# Fitting a minibinder to a gelsolin-like domain

A surface that mixes exposed aromatic rings with charged side chains and open backbone makes competing demands: a binder must cover the nonpolar parts without leaving buried polar groups unpaired. The gelsolin-like domain-containing protein of *Schistosoma curassoni* posed this problem for a 63-residue minibinder. All structures and binding effects described here were computed, and none was measured.

Target sequence, possibly a single domain of the protein: MFHLSVEESGLQEEAWCSVLNTHCPRLFVWRVEKFKIRPVNENDYGHFFNGDSYIVLNIYSKGRGLGYDVHSWVGSKSTPEEYTTAVYKTVELDAVLDNQAVQHREVEQYESCLFKSYFSCFR

Starting binder: NRRSRDDERYERRRRKFRELAESLGDQMRQMREQVDRGEEFSDEQQDLFERTAEALMELKQEQ

Predicted structure:
Amino acid sequence: MFHLSVEESGLQEEAWCSVLNTHCPRLFVWRVEKFKIRPVNENDYGHFFNGDSYIVLNIYSKGRGLGYDVHSWVGSKSTPEEYTTAVYKTVELDAVLDNQAVQHREVEQYESCLFKSYFSCFR
Amino acid sequence: NRRSRDDERYERRRRKFRELAESLGDQMRQMREQVDRGEEFSDEQQDLFERTAEALMELKQEQ
Repeated sequence: MFHLSVEESGLQEEAWCSVLNTHCPRLFVWRVEKFKIRPVNENDYGHFFNGDSYIVLNIYSKGRGLGYDVHSWVGSKSTPEEYTTAVYKTVELDAVLDNQAVQHREVEQYESCLFKSYFSCFR
Repeated sequence: NRRSRDDERYERRRRKFRELAESLGDQMRQMREQVDRGEEFSDEQQDLFERTAEALMELKQEQ
């Protein structure tokens, strides 16, 4: 099996292309599936299943540029595969963002106020 | 030289974090290929994956 740095791995992840092409405030949500991530439909934002793990990125205006808050969210019934993939992908995403992200760990029922503030209907 | 011991411990944790993250990434790519080929994971492979992830999360979370 060949080795990749976190940075090299991040360059291969298609999901991060959308992030790098975003130059304004925006919210992204991905769900973990079998060692991969998939975008969550915007109509489903704020709905987190307890058997899943998710990655949430909030891009916000910061001075003359952008700031990044990256969250992993872990459901109470999420498997080790699910939450481990989420953790790794948050590290990968931060590397793609030149380590500029503030990373947050969210756990079902113990989410931060910041995290909940992104969603008009959080459940 | 007021905090040089603390700086050394900090740098060792950073190197360890990077090593664990890269190991985890390599394992995930291998495991993803196994899923694509319809292959099962060995107990040793799963144990390493979980231990690597736990170690990474502990470094990310604490001190």

In the starting model, the binder's first helix ran past the target's N-terminal residues, Tyr88 and Phe35, while its second lay against the target's helix around Thr84. Each round applied two mutations to the baseline, the best design up to that point.

## Helix 1 and its target neighbours

With A21N and R32E in place in round 1, the binder was predicted to bind far worse. No reliable pose emerged. Binder Ala21 had grazed the target's Val6, Tyr88 and Val91, nonpolar surroundings that may suit an amide poorly. Binder Arg32 had rested against the target's Phe35 and Lys36, close to the like charge of Lys89, so a glutamate there was electrostatically reasonable. Neither mutation could be blamed individually.

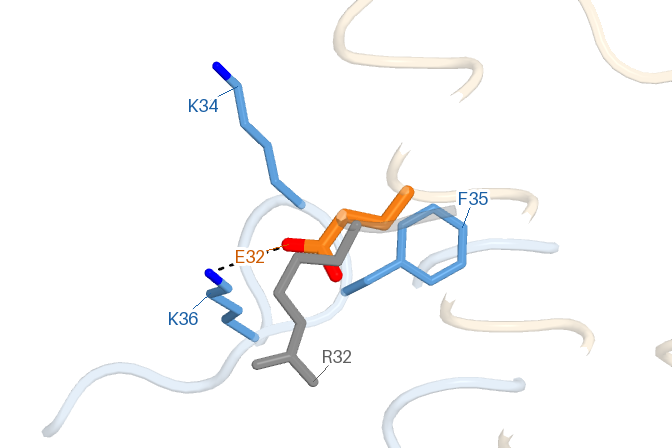
R32E is shown near the target's Lys34, Phe35 and Lys36, with the old side chain gray, the new one orange and target residues blue. The close-ups each come from a single predicted structure, whose polar contacts are dashed; the text counts only contacts that most of the models share.

Once G25Y and V35W were made in round 2, the binder was expected to grip the target much more loosely than the baseline did. It could not be placed with confidence. Binder Gly25 had just reached the target's Tyr88, and binder Val35 had leaned on the target's Phe35. Large rings at either position may have held the two surfaces apart.

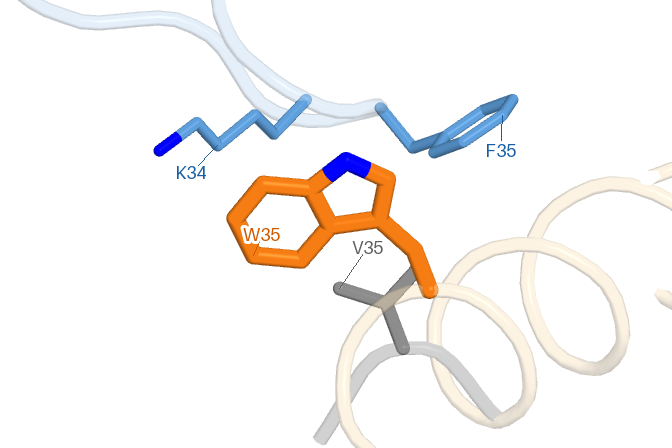
V35W is shown beside the target's Lys34 and Phe35.

In round 3, modelled engagement of the target by the D26S and Q30Y variant waned. Binder Asp26 had packed against the target's His3 and hydrogen-bonded to both that residue and the backbone of Leu4. Serine kept only the bond to His3. Binder position 30 made no lasting contact before or after, so the shorter, uncharged side chain at 26 was the likelier cause.

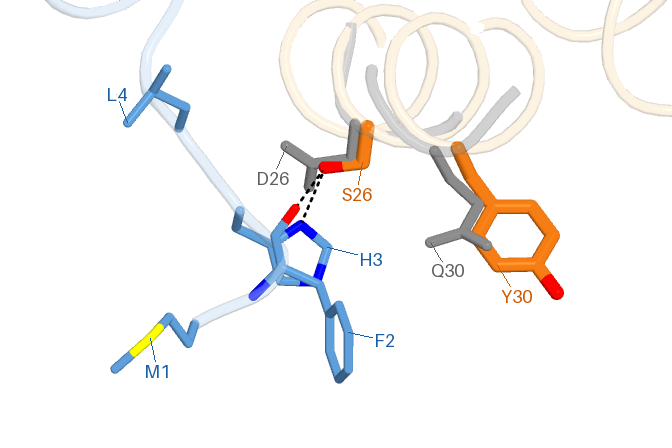
D26S and Q30Y are shown with the target's Met1, Phe2, His3 and Leu4.

## Helix 2 and the margins of the site

When E50D and M57L were introduced in round 4, predicted binding improved. The shorter acid at binder position 50 gave up its contact with the target's Pro80, while leucine at 57 took over methionine's packing against the target's Tyr83 and Val87. Binder Lys60 gained contact with the target's Val87 but lost a hydrogen bond to Thr90. Leucine, being less flexible, may have cost less to immobilize, although the contacts offered no clear explanation. Both mutations entered the baseline.

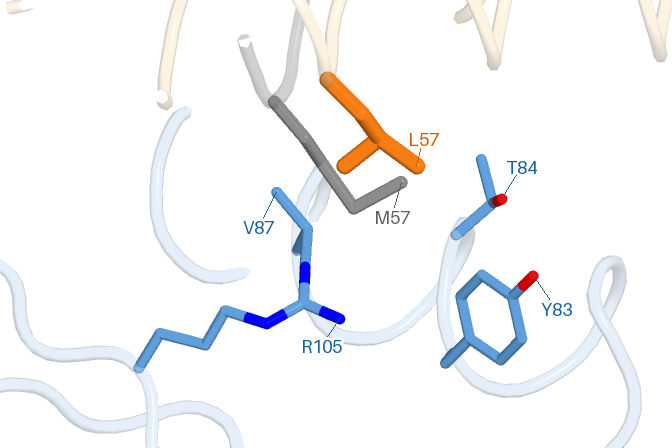
M57L is shown among the target's Tyr83, Thr84, Val87 and Arg105.

With E22K and K60A in place in round 5, the binder was predicted to bind much worse. Its pose shifted. Binder Glu22 had hydrogen-bonded to the target's His3 and touched Ser5, whereas lysine merely lay against His3 and Leu4. At binder position 60, alanine gave up the packing on the target's Val87 and the hydrogen bond to Gln103, only brushing Arg105. Either loss could have loosened the complex.

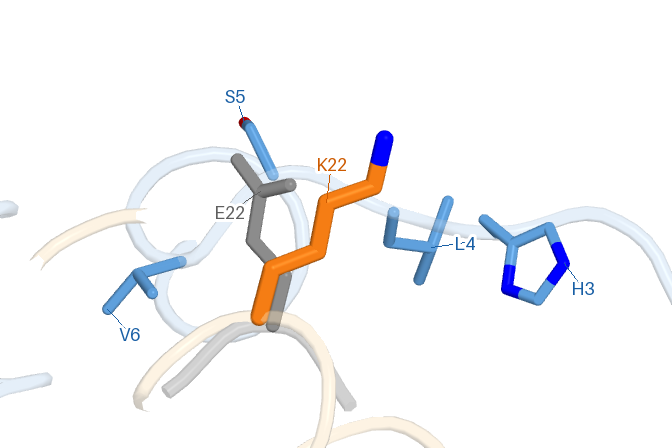
E22K is shown alongside the target's His3, Leu4, Ser5 and Val6.

Once R9E and F41P were made in round 6, the expected grip was far looser than the baseline's. Binder position 9 stayed clear of the target, and proline in the binder's loop still touched the target's Phe35, as phenylalanine had. Packing was reshuffled around binder Met28, Asp50 and Lys60, but not enough to explain so large a drop. Losing an aromatic ring or constraining the loop may have mattered.

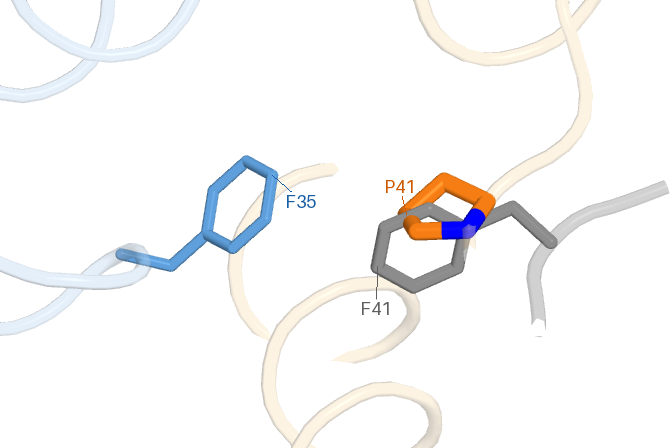
F41P is shown next to the target's Phe35.

## The N-terminal segment and the aromatic surface

In round 7, computed engagement by the D26L and Q61R variant fell sharply. The model found no dependable pose. Leucine resembles aspartate in shape but cannot reproduce the hydrogen bonds from binder position 26 to the target's His3 and Leu4. Binder Gln61 had only skimmed the target's Arg105, though an arginine there may have added charge repulsion.

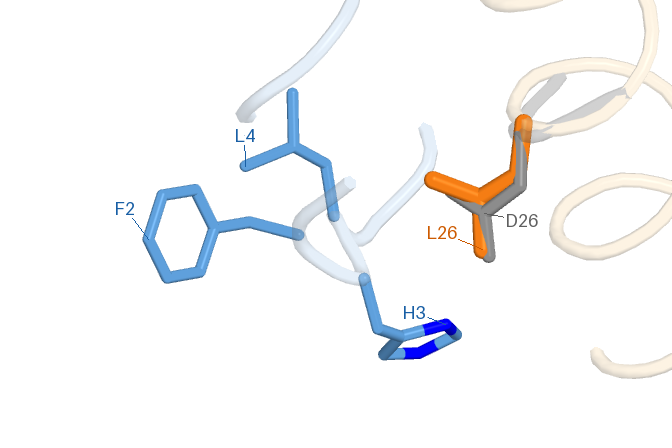
D26L is shown near the target's Phe2, His3 and Leu4, with the variant laid onto the earlier design's pose.

When M28N and M31L were introduced in round 8, predicted binding declined. Binder Met28 had spanned the target's Phe35, Thr85 and Tyr88. Asparagine retained only Phe35, adding a hydrogen bond to its backbone, and leucine at binder position 31 kept methionine's contact with that residue. Elsewhere, binder Leu24, Ala53 and Leu57 lost packing against the target's helix, while Ala21, Phe49 and Leu56 gained some. The new hydrogen bond apparently did not offset this rearrangement.

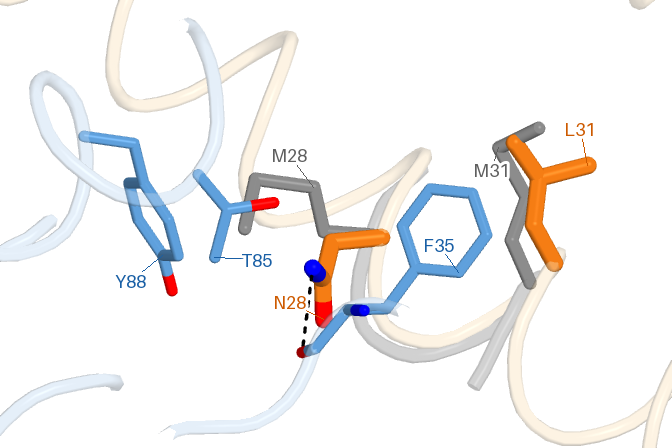
M28N and M31L are shown with the target's Phe35, Thr85 and Tyr88.

With A21M and E22P in place in round 9, the binder was predicted to bind far worse. Methionine at binder position 21 made fuller contact than alanine with the target's Val6, Tyr88 and Val91. Proline at 22, however, lost the hydrogen bond to the target's His3 and the contact with Ser5, and binder Asp26 lost its bond to the backbone of target Leu4. Proline lacks the amide hydrogen that a helix uses, so distortion was plausible, as was crowding by the methionine.

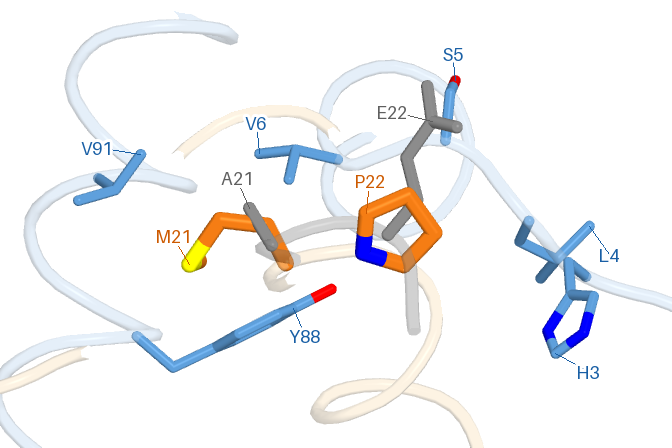
E22P and A21M are shown with the target's His3, Leu4, Ser5, Val6, Tyr88 and Val91.

Once R29W and F49H were made in round 10, the binder was expected to hold the target much more loosely. Its placement became uncertain. Binder Arg29 had lain along the target's Leu4 and hydrogen-bonded to Ser9, a double role that a rigid indole would struggle to fill. Binder Phe49 had covered the target's Phe35, Glu81 and Thr84, for which histidine offered a smaller, more polar ring.

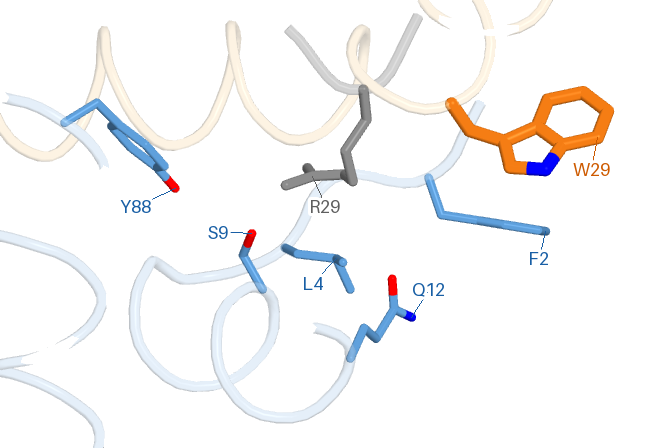
R29W is shown among the target's Phe2, Leu4, Ser9, Gln12 and Tyr88, with the variant superposed on the earlier design's pose.

In round 11, modelled engagement by the D26T and R29G variant dropped steeply. No convincing pose remained. Both binder positions had helped hold the target's N-terminal segment. Threonine lacked the carboxylate that had bonded to the target's His3 and Leu4, and glycine had no side chain to reach Ser9. Both residues also tend to destabilize helices.

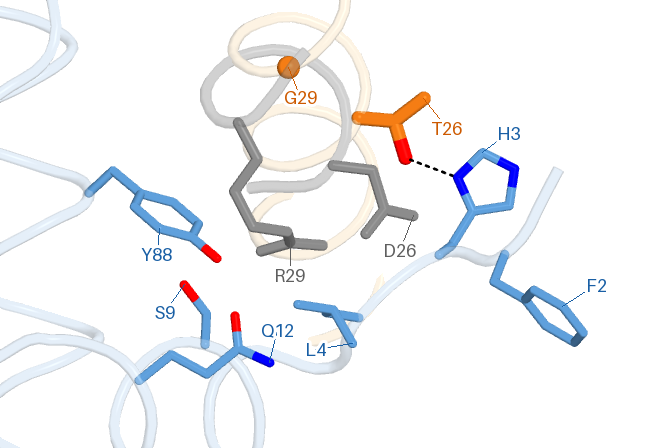
D26T and R29G are shown with the target's Phe2, His3, Leu4, Ser9, Gln12 and Tyr88.

When R29M and F41L were introduced in round 12, predicted binding declined greatly. Again the complex could not be modelled confidently. Methionine preserved much of arginine's nonpolar stalk but not the polar tip that had met the target's Ser9, while leucine removed a ring from beside the target's Phe35. Every replacement of binder Arg29 had now accompanied a large predicted loss, suggesting that both its reach and its tip mattered, although it was never changed alone.

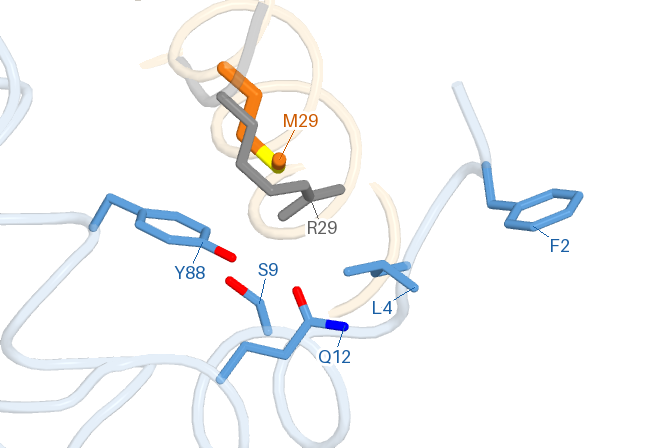
R29M is shown near the target's Phe2, Leu4, Ser9, Gln12 and Tyr88.

With D26Q and Q30Y in place in round 13, the binder was predicted to bind much worse. It had no trustworthy pose. The same tyrosine had been compatible with a bound pose in round 3, albeit on the earlier baseline, which pointed to the glutamine. Since serine, leucine, threonine and glutamine at binder position 26 all accompanied losses, the target's His3 and Leu4 seemed to prefer a short carboxylate over polarity or size alone.

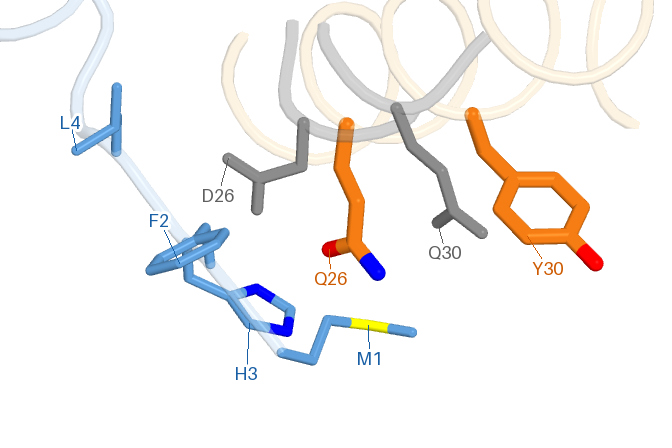
D26Q and Q30Y are shown beside the target's Met1, Phe2, His3 and Leu4.

## The target's helix and the Phe35 loop

Once L24F and L57V were made in round 14, the binder was expected to grip the target more tightly than the baseline did. Phenylalanine at binder position 24 kept leucine's contacts with the target's Thr84 and Tyr88 and extended to Thr85. Valine at 57 stayed on the target's Tyr83 but exchanged Val87 for Thr84. Binder Ala21 settled against the target's Tyr88, while binder Met28 left Thr85 and binder Phe49 left Thr84. A broader ring and a smaller aliphatic residue may together have fitted the target's helix more closely. Both were carried forward.

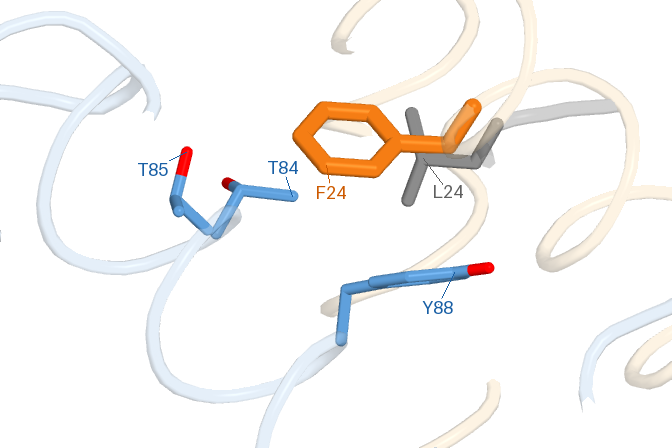
L24F is shown against the target's Thr84, Thr85 and Tyr88.

In round 15, computed engagement by the M28S and E33R variant persisted essentially unchanged. The baseline was retained. Binder Met28 had by then been packing against the target's Phe35, Tyr88 and Lys89, whereas serine scarcely reached Phe35. Binder position 33 remained out of contact, and a salt bridge between binder Asp36 and target Lys36 disappeared. The contacts did not explain this tolerance, though Phe24 may have made the methionine less necessary.

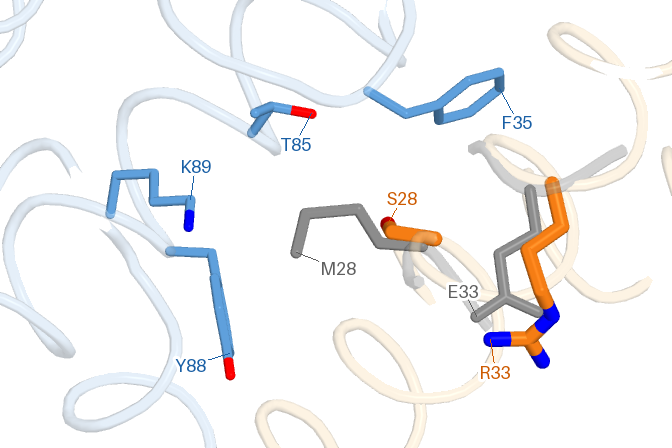
M28S and E33R are shown with the target's Phe35, Thr85, Tyr88 and Lys89.

When M28S and V35Y were introduced in round 16, predicted binding fell markedly. No pose could be assigned reliably. Because M28S had been tolerated alongside E33R, suspicion fell mainly on the tyrosine. Like the tryptophan of round 2, it may have been too bulky for the place where binder Val35 met the target's Phe35.

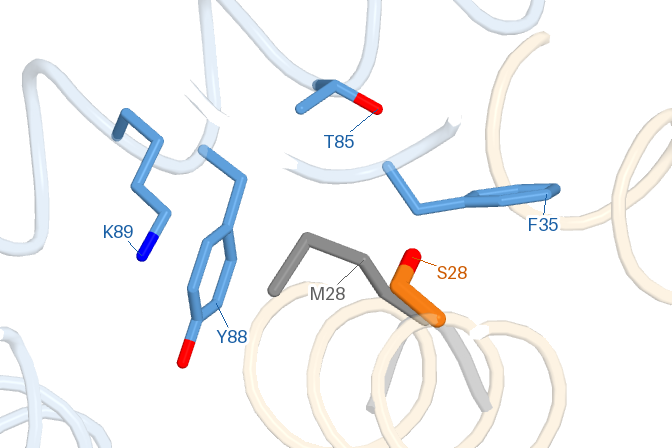
M28S is shown near the target's Phe35, Thr85, Tyr88 and Lys89, with the variant overlaid on the earlier design's pose.

With R32E and V35Y in place in round 17, the binder was predicted to bind far worse. Binder Glu32 kept arginine's packing and formed a salt bridge with the target's Lys36, while binder Tyr35 touched the target's Phe35 and hydrogen-bonded to Lys34. Yet the pose shifted. Binder Asp36 lost its own bridge to the target's Lys36, binder Phe24 yielded target Thr85 to Met28, and binder Asp26 left target Met1. Attractive local contacts had apparently come at the expense of the overall fit.

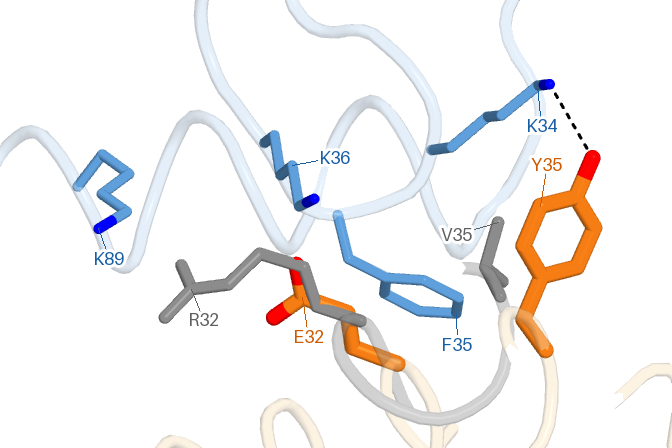
R32E and V35Y are shown with the target's Lys34, Phe35, Lys36 and Lys89.

## What the target asks of a binder

The best design came from round 14 and differed from the start by L24F, E50D and M57V. It had a confidently modelled interface and was predicted to bind far better than the starting binder.

Final binder: NRRSRDDERYERRRRKFRELAESFGDQMRQMREQVDRGEEFSDEQQDLFDRTAEALVELKQEQ

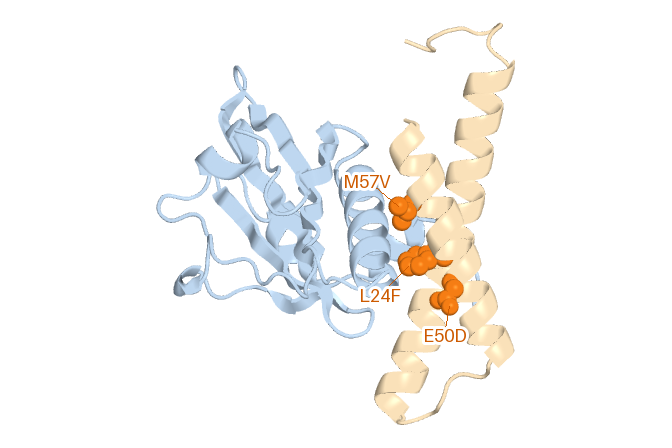
The whole final complex is shown with the target pale blue, the binder pale orange and the side chains that differ from the start as orange spheres.

Because mutations came in pairs, the preferences at individual positions remained inferences. Along the target's N-terminal segment, the predictions favored precise polar partners: binder Asp26 for His3 and the Leu4 backbone, Glu22 beside His3 and Ser5, and Arg29 reaching across Leu4 to Ser9 and Tyr88. Against the target's helix, they favored phenylalanine at binder position 24, a compact aliphatic residue at 57 and small residues at 21 and 25, with Lys60 bonding to the target's Gln103. Around the target's Phe35, they favored keeping binder Val35, Arg32, Phe41 and Phe49, while position 28 tolerated serine in one pairing.

The changes to avoid, according to these predictions, were aromatic bulk at binder position 35, replacement of Asp26 or Arg29, proline at 22 or 41, and charge reversal at 22 or 32, even where it promised a new salt bridge.